Engineer: The target is a HEPN domain-containing protein from Cyanophyceae, possibly a single domain of it: MTDDQKNLLEKARESLAAAELLFSHGYFSTAASRAYYAMFYIASAFVEGDGQSFSSHAAIISTFGRDFANRDRVPRHLHRYLLDAQTIRHQADYAPISNLSPELTRSLLQQAQEFIRPLARITPL

The starting binder is a nanobody, numbered sequentially along its chain: QVQLVETGGGLVQPGGSLRLSCTASGFTFSTAIMTWYRQAPGKQRELVAVIMSGGDTTNYTDSVRGRFTISRDNTKNMVYLQMNSLKPEDTAVYYCNVYNSSSWGQGTQVTVSS

Analyst: The structures and binding effects here may be plausible, but all are computed rather than measured.

Engineer: The first round makes p.Ser53Arg and p.Thr57Ser in the binder's CDR2. How does it fare?

Analyst: It ranks far lower, so the starting design remains the current lead. Binder Ser53 hydrogen-bonds to target Asp84, while binder Thr57 rests against target Ser107 and hydrogen-bonds to Gln111. The variant has no reliable pose, so its contacts are unknown.

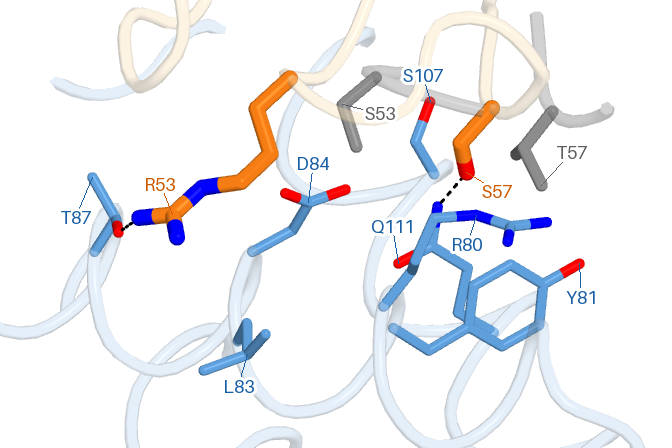
Binder p.Ser53Arg and p.Thr57Ser near target Asp84, Ser107 and Gln111, with old side chains gray, new ones orange and target residues blue. Here and below, any dashes link polar atoms that lie close in one sampled model; the text follows the consensus of the predictions, so the two can differ.

Engineer: What about p.Ser53Arg with p.Tyr99Ile and p.Asn100Thr in CDR3?

Analyst: Predicted affinity is lower, and nothing is kept. Binder Arg53 forms a salt bridge with target Asp84 and a hydrogen bond to Thr87, but the backbone bond to Asp84 goes. Binder Ile99 keeps target Leu104 while losing Leu100, and binder Thr100, like the asparagine, only grazes target Gln91. The salt bridge may not repay those losses.

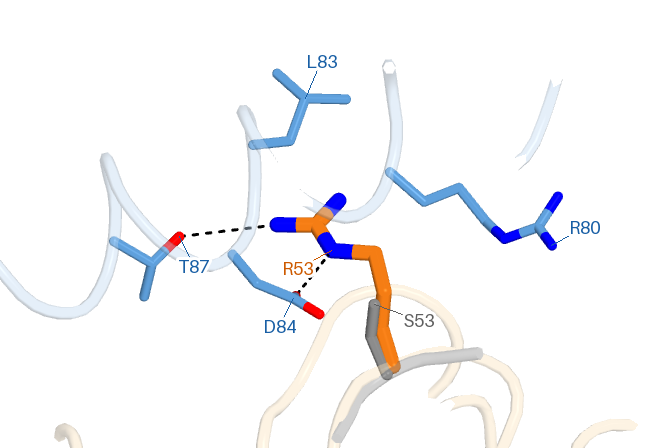
Binder p.Ser53Arg with target Arg80, Leu83, Asp84 and Thr87.

Engineer: And p.Ile33Pro in CDR1 with p.Asp56Gly in CDR2?

Analyst: That pair ranks far lower, with no dependable pose, and is dropped. Binder Ile33 lies against target Asp84 and Ile88, whereas binder Asp56 only skims the target. Proline could disturb both that packing and the backbone, though glycine may contribute too.

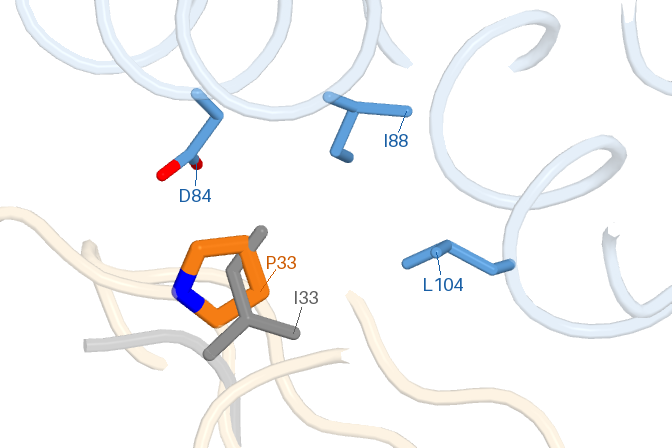
Binder p.Ile33Pro with target Asp84, Ile88 and Leu104.

Engineer: What do p.Tyr99Phe and p.Asn100Gln do?

Analyst: The design ranks higher and becomes the current lead. Binder Tyr99 touches target Leu100 and Leu104; phenylalanine also reaches Thr87, Ile88 and Gln91. Without the hydroxyl, the ring may settle better into this largely nonpolar patch. Binder Gln100, longer than asparagine, now hydrogen-bonds to target Gln91. Either mutation could account for the gain.

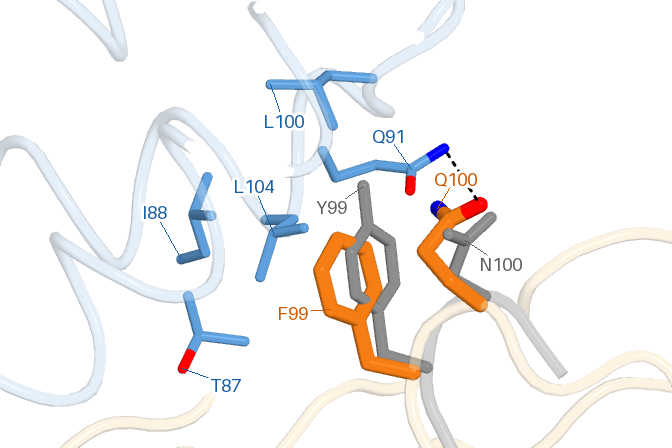
Binder p.Tyr99Phe and p.Asn100Gln with target Thr87, Ile88, Gln91, Leu100 and Leu104.

Engineer: Next come p.Met52Leu in CDR2 and p.Gln100Gly.

Analyst: Predicted affinity is lower, so both are left behind. Binder Met52 spans target Asp84, Ile88, Ser107 and Gln111, but the shorter, branched leucine retains only Ser107 and Gln111. Binder Gly100 has no side chain to bond with target Gln91. Lost reach at both sites is a likely explanation.

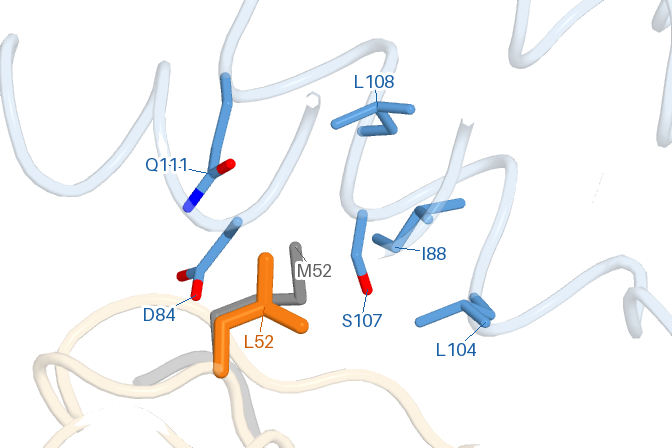
Binder p.Met52Leu with target Asp84, Ile88, Ser107 and Gln111.

Engineer: How about p.Val50Tyr and p.Gly54Asp in CDR2, plus p.Gln100Tyr?

Analyst: This ranks far lower and is discarded, with no trustworthy pose. Binder Val50 sits against target Glu103 and Leu104, where tyrosine may be too bulky. An aspartate at binder position 54 could be repelled by target Asp84, and binder position 100 gives up the amide that bonds to target Gln91.

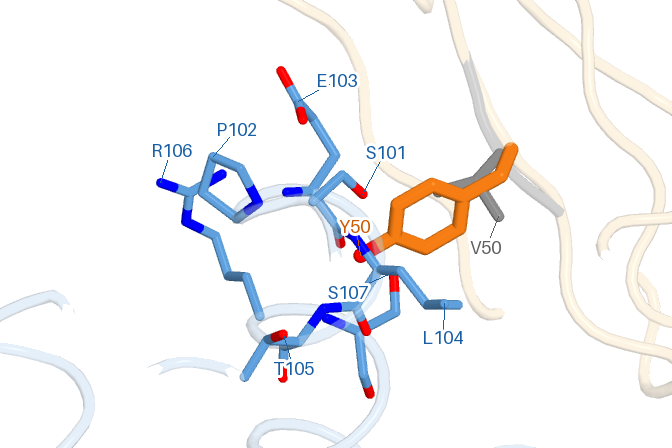
Binder p.Val50Tyr laid onto the earlier design's pose, near target Glu103 and Leu104.

Engineer: Suppose the mutations are p.Ile33His and p.Ser53His?

Analyst: Predicted affinity is far lower, and the current lead stands. The complex cannot be placed with confidence. Both original binder residues meet target Asp84, and imidazole rings might crowd that spot while replacing isoleucine's nonpolar contact with target Ile88.

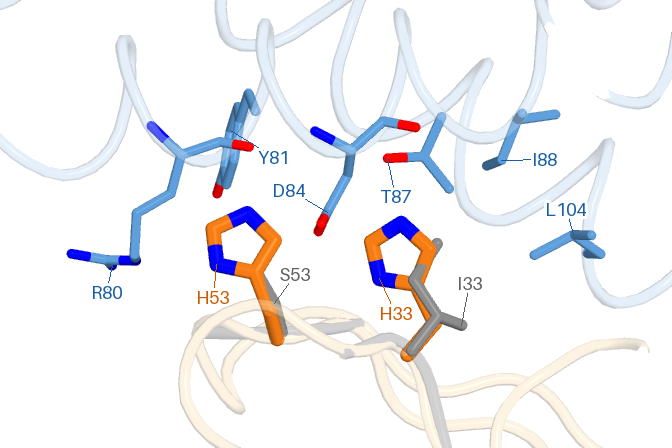
Binder p.Ile33His and p.Ser53His laid onto the earlier design's pose, near target Asp84 and Ile88.

Engineer: What happens with p.Thr31Asp in CDR1 and p.Phe99Val?

Analyst: It ranks higher, and both enter the current lead. Binder Thr31 hardly meets target Asp84, whereas aspartate forms a salt bridge with target Arg80. Binder Val99 keeps only target Leu104 from the ring's patch. Hydrogen bonds also appear from binder Thr61 to target Glu103 and from binder Gln100 to the backbone of target Thr87. The polar gains plausibly outweigh the lost packing.

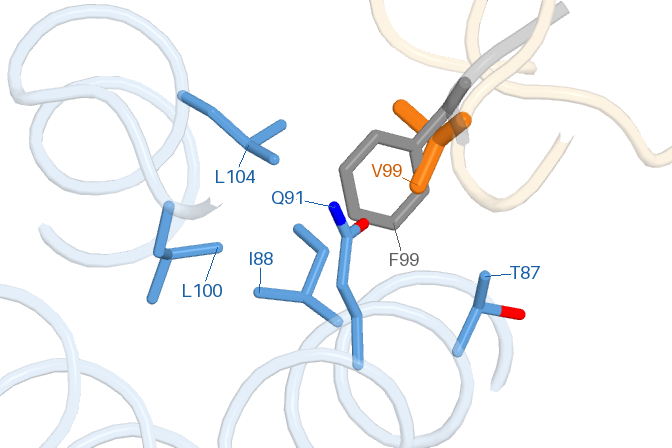
Binder p.Phe99Val with target Thr87, Ile88, Gln91, Leu100 and Leu104.

Engineer: Then p.Val50Pro with p.Thr57Tyr, also in CDR2, and p.Val99Phe?

Analyst: Predicted affinity is higher, making this the current lead. Binder Pro50 keeps valine's contacts with target Glu103 and Leu104. Binder Tyr57 extends beyond target Ser107 and Gln111 to Tyr81, Gln110 and Glu114, hydrogen-bonding to Glu114 and, through backbone, to Ser107. Binder Phe99 regains its broad patch, and binder Met52 gains target Leu108 while leaving Asp84. Wider aromatic coverage probably helps, but no mutation is isolated.

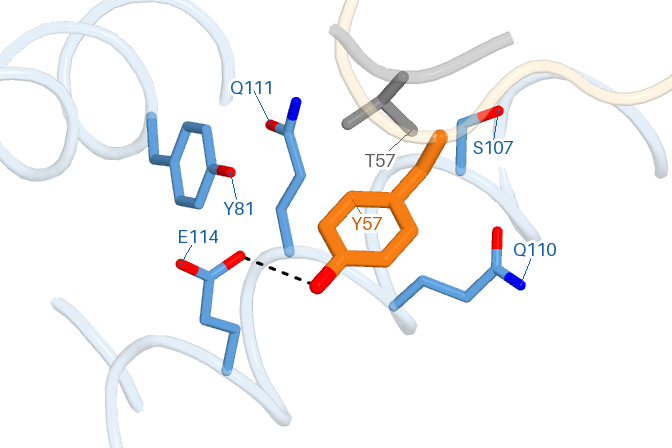
Binder p.Thr57Tyr with target Tyr81, Ser107, Gln110, Gln111 and Glu114.

Engineer: What of p.Met52His and p.Asn59Trp, both in CDR2?

Analyst: They rank far lower, yield no credible pose and are set aside. Binder Met52 lies among target Ile88, Ser107, Leu108 and Gln111, which may suit a flexible nonpolar chain better than histidine. Binder Asn59 hydrogen-bonds to target Ser107 and Gln110, an arrangement that bulky tryptophan is unlikely to reproduce.

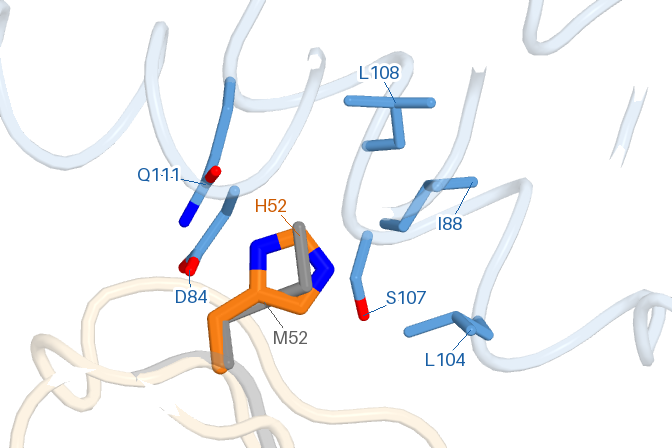
Binder p.Met52His laid onto the earlier design's pose, near target Ile88, Ser107, Leu108 and Gln111.

Engineer: Take p.Ile33Ser with p.Asp56Ile.

Analyst: Predicted affinity is far lower, the pose is uncertain, and neither stays. Serine would shrink binder Ile33's contact with target Ile88. In the current lead, binder Asp56 now hydrogen-bonds to target Tyr81 and, through backbone, to Gln111. An isoleucine side chain cannot hydrogen-bond, so both mutations could hurt.

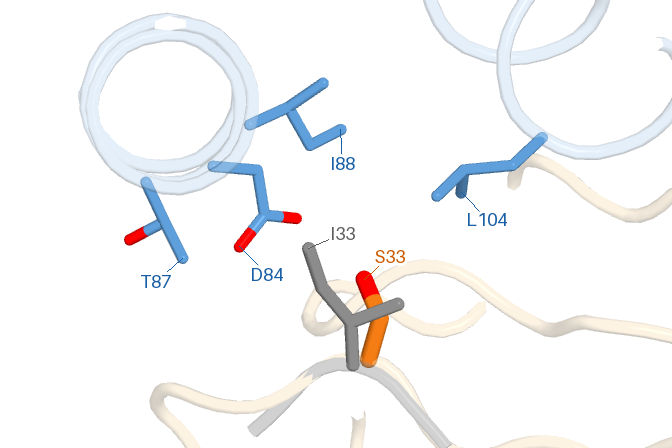
Binder p.Ile33Ser laid onto the earlier design's pose, near target Asp84 and Ile88.

Engineer: How do p.Asp31Lys and p.Asp56Tyr compare?

Analyst: They rank lower and are not carried forward. Binder Lys31 still touches target Arg80, but like charges replace the salt bridge. Binder Tyr56 leans against target His77 and Tyr81, losing the hydrogen bonds to Tyr81 and Gln111. The added bulk seems a poor exchange for those polar links.

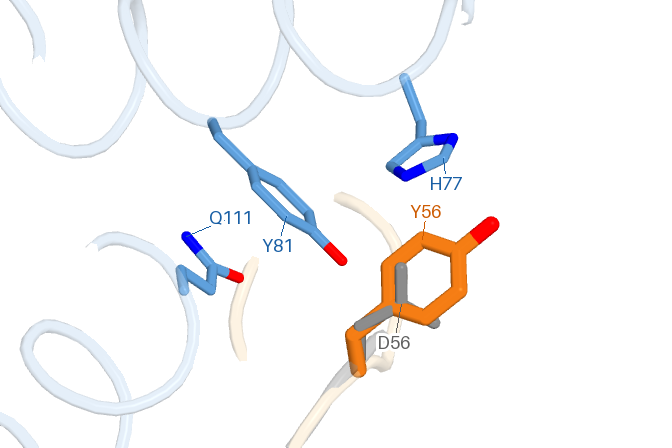
Binder p.Asp56Tyr with target His77, Tyr81 and Gln111.

Engineer: And p.Pro50Arg with p.Gly54Glu?

Analyst: The variant ranks far lower and is dropped, without a convincing pose. Arginine might pair with target Glu103, but it must fit where compact binder Pro50 meets target Leu104. Binder Gly54 lies just within reach of target Arg80 and Asp84, so glutamate could bring crowding or repulsion.

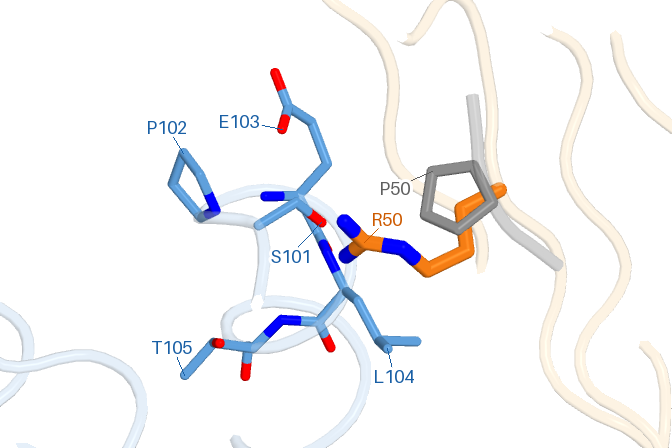
Binder p.Pro50Arg laid onto the earlier design's pose, near target Glu103 and Leu104.

Engineer: What if p.Asp56Tyr comes with p.Ser53Gly?

Analyst: Predicted affinity is lower, leaving the current lead unchanged. Binder Ser53 here hydrogen-bonds to target Arg80 and Asp84, while glycine keeps only the backbone bond to Asp84, and binder Ile33 loses touch with that residue. Binder Tyr56 again forfeits the bonds to target Tyr81 and Gln111. Both small polar side chains appear useful.

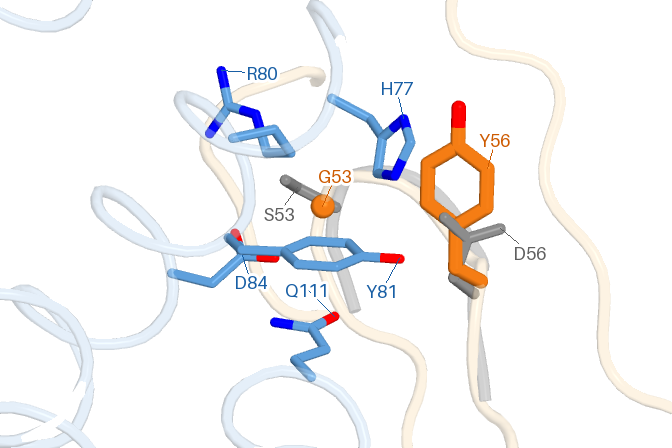
Binder p.Asp56Tyr and p.Ser53Gly with target His77, Arg80, Tyr81, Asp84 and Gln111.

Engineer: Consider p.Asp56Gln and p.Tyr57Gln.

Analyst: This ranks lower and is not kept. Binder Gln56 preserves the hydrogen bond to target Tyr81 but loses the backbone bond to Gln111. Binder Gln57 bonds to target Tyr81 and Glu114, yet gives up Gln110 and the backbone bond to Ser107. Hydrogen bonding alone may not replace the ring's broad surface.

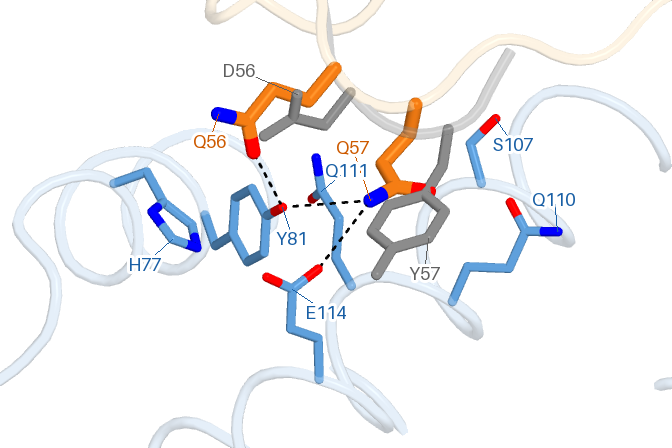
Binder p.Tyr57Gln and p.Asp56Gln with target Tyr81, Ser107, Gln110, Gln111 and Glu114.

Engineer: Where do p.Ser53Lys and p.Tyr57Ala land?

Analyst: They rank far lower, with no reliable placement, and are discarded. Lysine would put a long, positive chain beside target Arg80 in place of binder Ser53's hydroxyl. Alanine removes the binder ring that stretches from target Tyr81 to Glu114. Either could unsettle the interface.

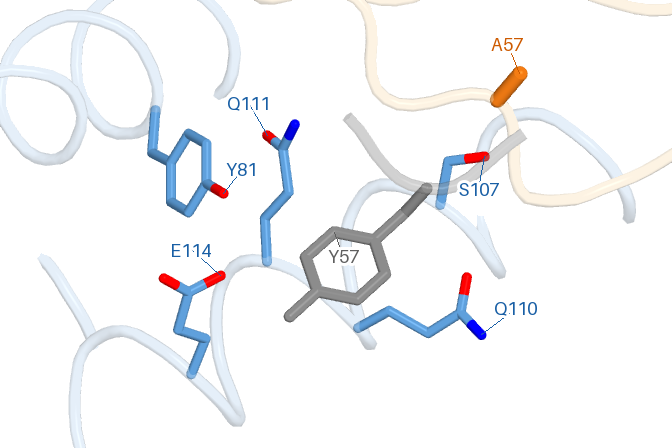
Binder p.Tyr57Ala laid onto the earlier design's pose, near target Tyr81, Ser107, Gln111 and Glu114.

Engineer: What about p.Asp31Glu, p.Pro50Phe and p.Tyr57Asn?

Analyst: Predicted affinity is far lower, so the current lead holds. Binder Glu31 keeps the charge but loses the salt bridge to target Arg80. Binder Phe50 meets target Ile88, Ile97 and Leu104 while leaving Glu103, and binder Asn57 only bonds to target Ser107. Binder Leu47 loses target Glu103, and binder Met52 loses target Ser107 and Leu108, suggesting that the nanobody has shifted.

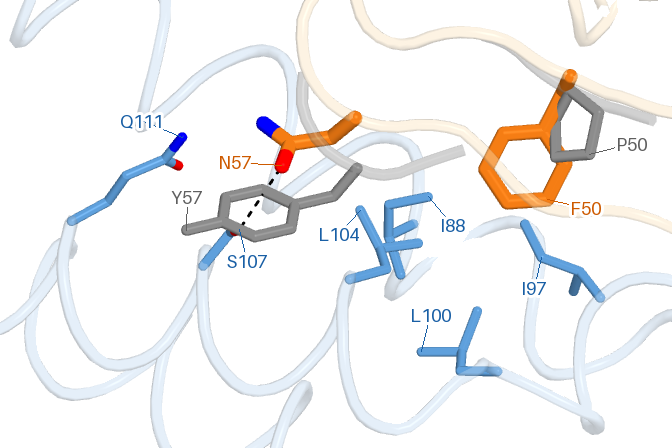
Binder p.Tyr57Asn and p.Pro50Phe, with the old binder laid onto the new pose, near target Ile88, Ile97, Leu104 and Ser107.

Engineer: Which design is best overall?

Analyst: The one from round nine, carrying p.Thr31Asp, p.Val50Pro, p.Thr57Tyr, p.Tyr99Phe and p.Asn100Gln. It ranks far higher than the start, with a confidently predicted interface.

Its sequence is: QVQLVETGGGLVQPGGSLRLSCTASGFTFSDAIMTWYRQAPGKQRELVAPIMSGGDYTNYTDSVRGRFTISRDNTKNMVYLQMNSLKPEDTAVYYCNVFQSSSWGQGTQVTVSS

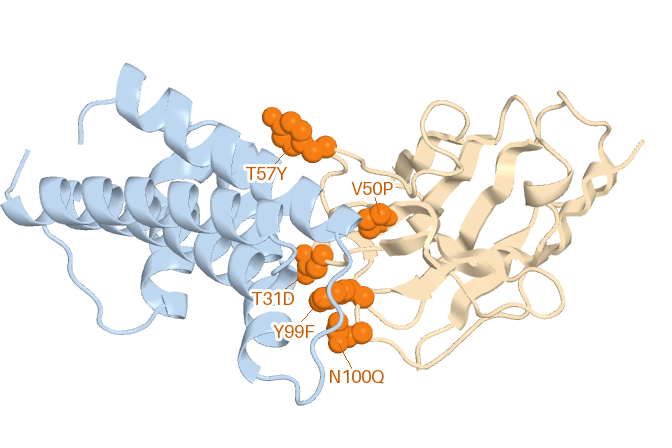
The whole final complex, with the target pale blue, the binder pale orange and side chains that differ from the start as orange spheres.

Engineer: So what does this target want from a binder?

Analyst: The predictions favor nonpolar packing on its mostly helical face, surrounded by well-placed polar bonds. Binder Phe99 covers the patch around target Ile88, Leu100 and Leu104, although valine there also appears in an improved design. Binder Ile33 and flexible Met52 meet target Ile88, and a compact proline or valine at binder position 50 fits beside target Glu103 and Leu104. Binder Tyr57 supplies both a broad ring and a hydrogen bond to target Glu114.

Among polar groups, they favor binder Asp31 for target Arg80, Ser53 for target Arg80 and Asp84, Asp56 for target Tyr81, Asn59 for target Ser107 and Gln110, and Gln100 for target Gln91.

Since the mutations always come in groups, the cautions are inferences. The predictions argue against bulky residues at binder positions 50, 53 and 59, acids at 54, and a positive charge at 31. They also disfavor replacing binder Ile33, Met52 or Asp56 with the residues tried, or giving up the ring at binder position 57.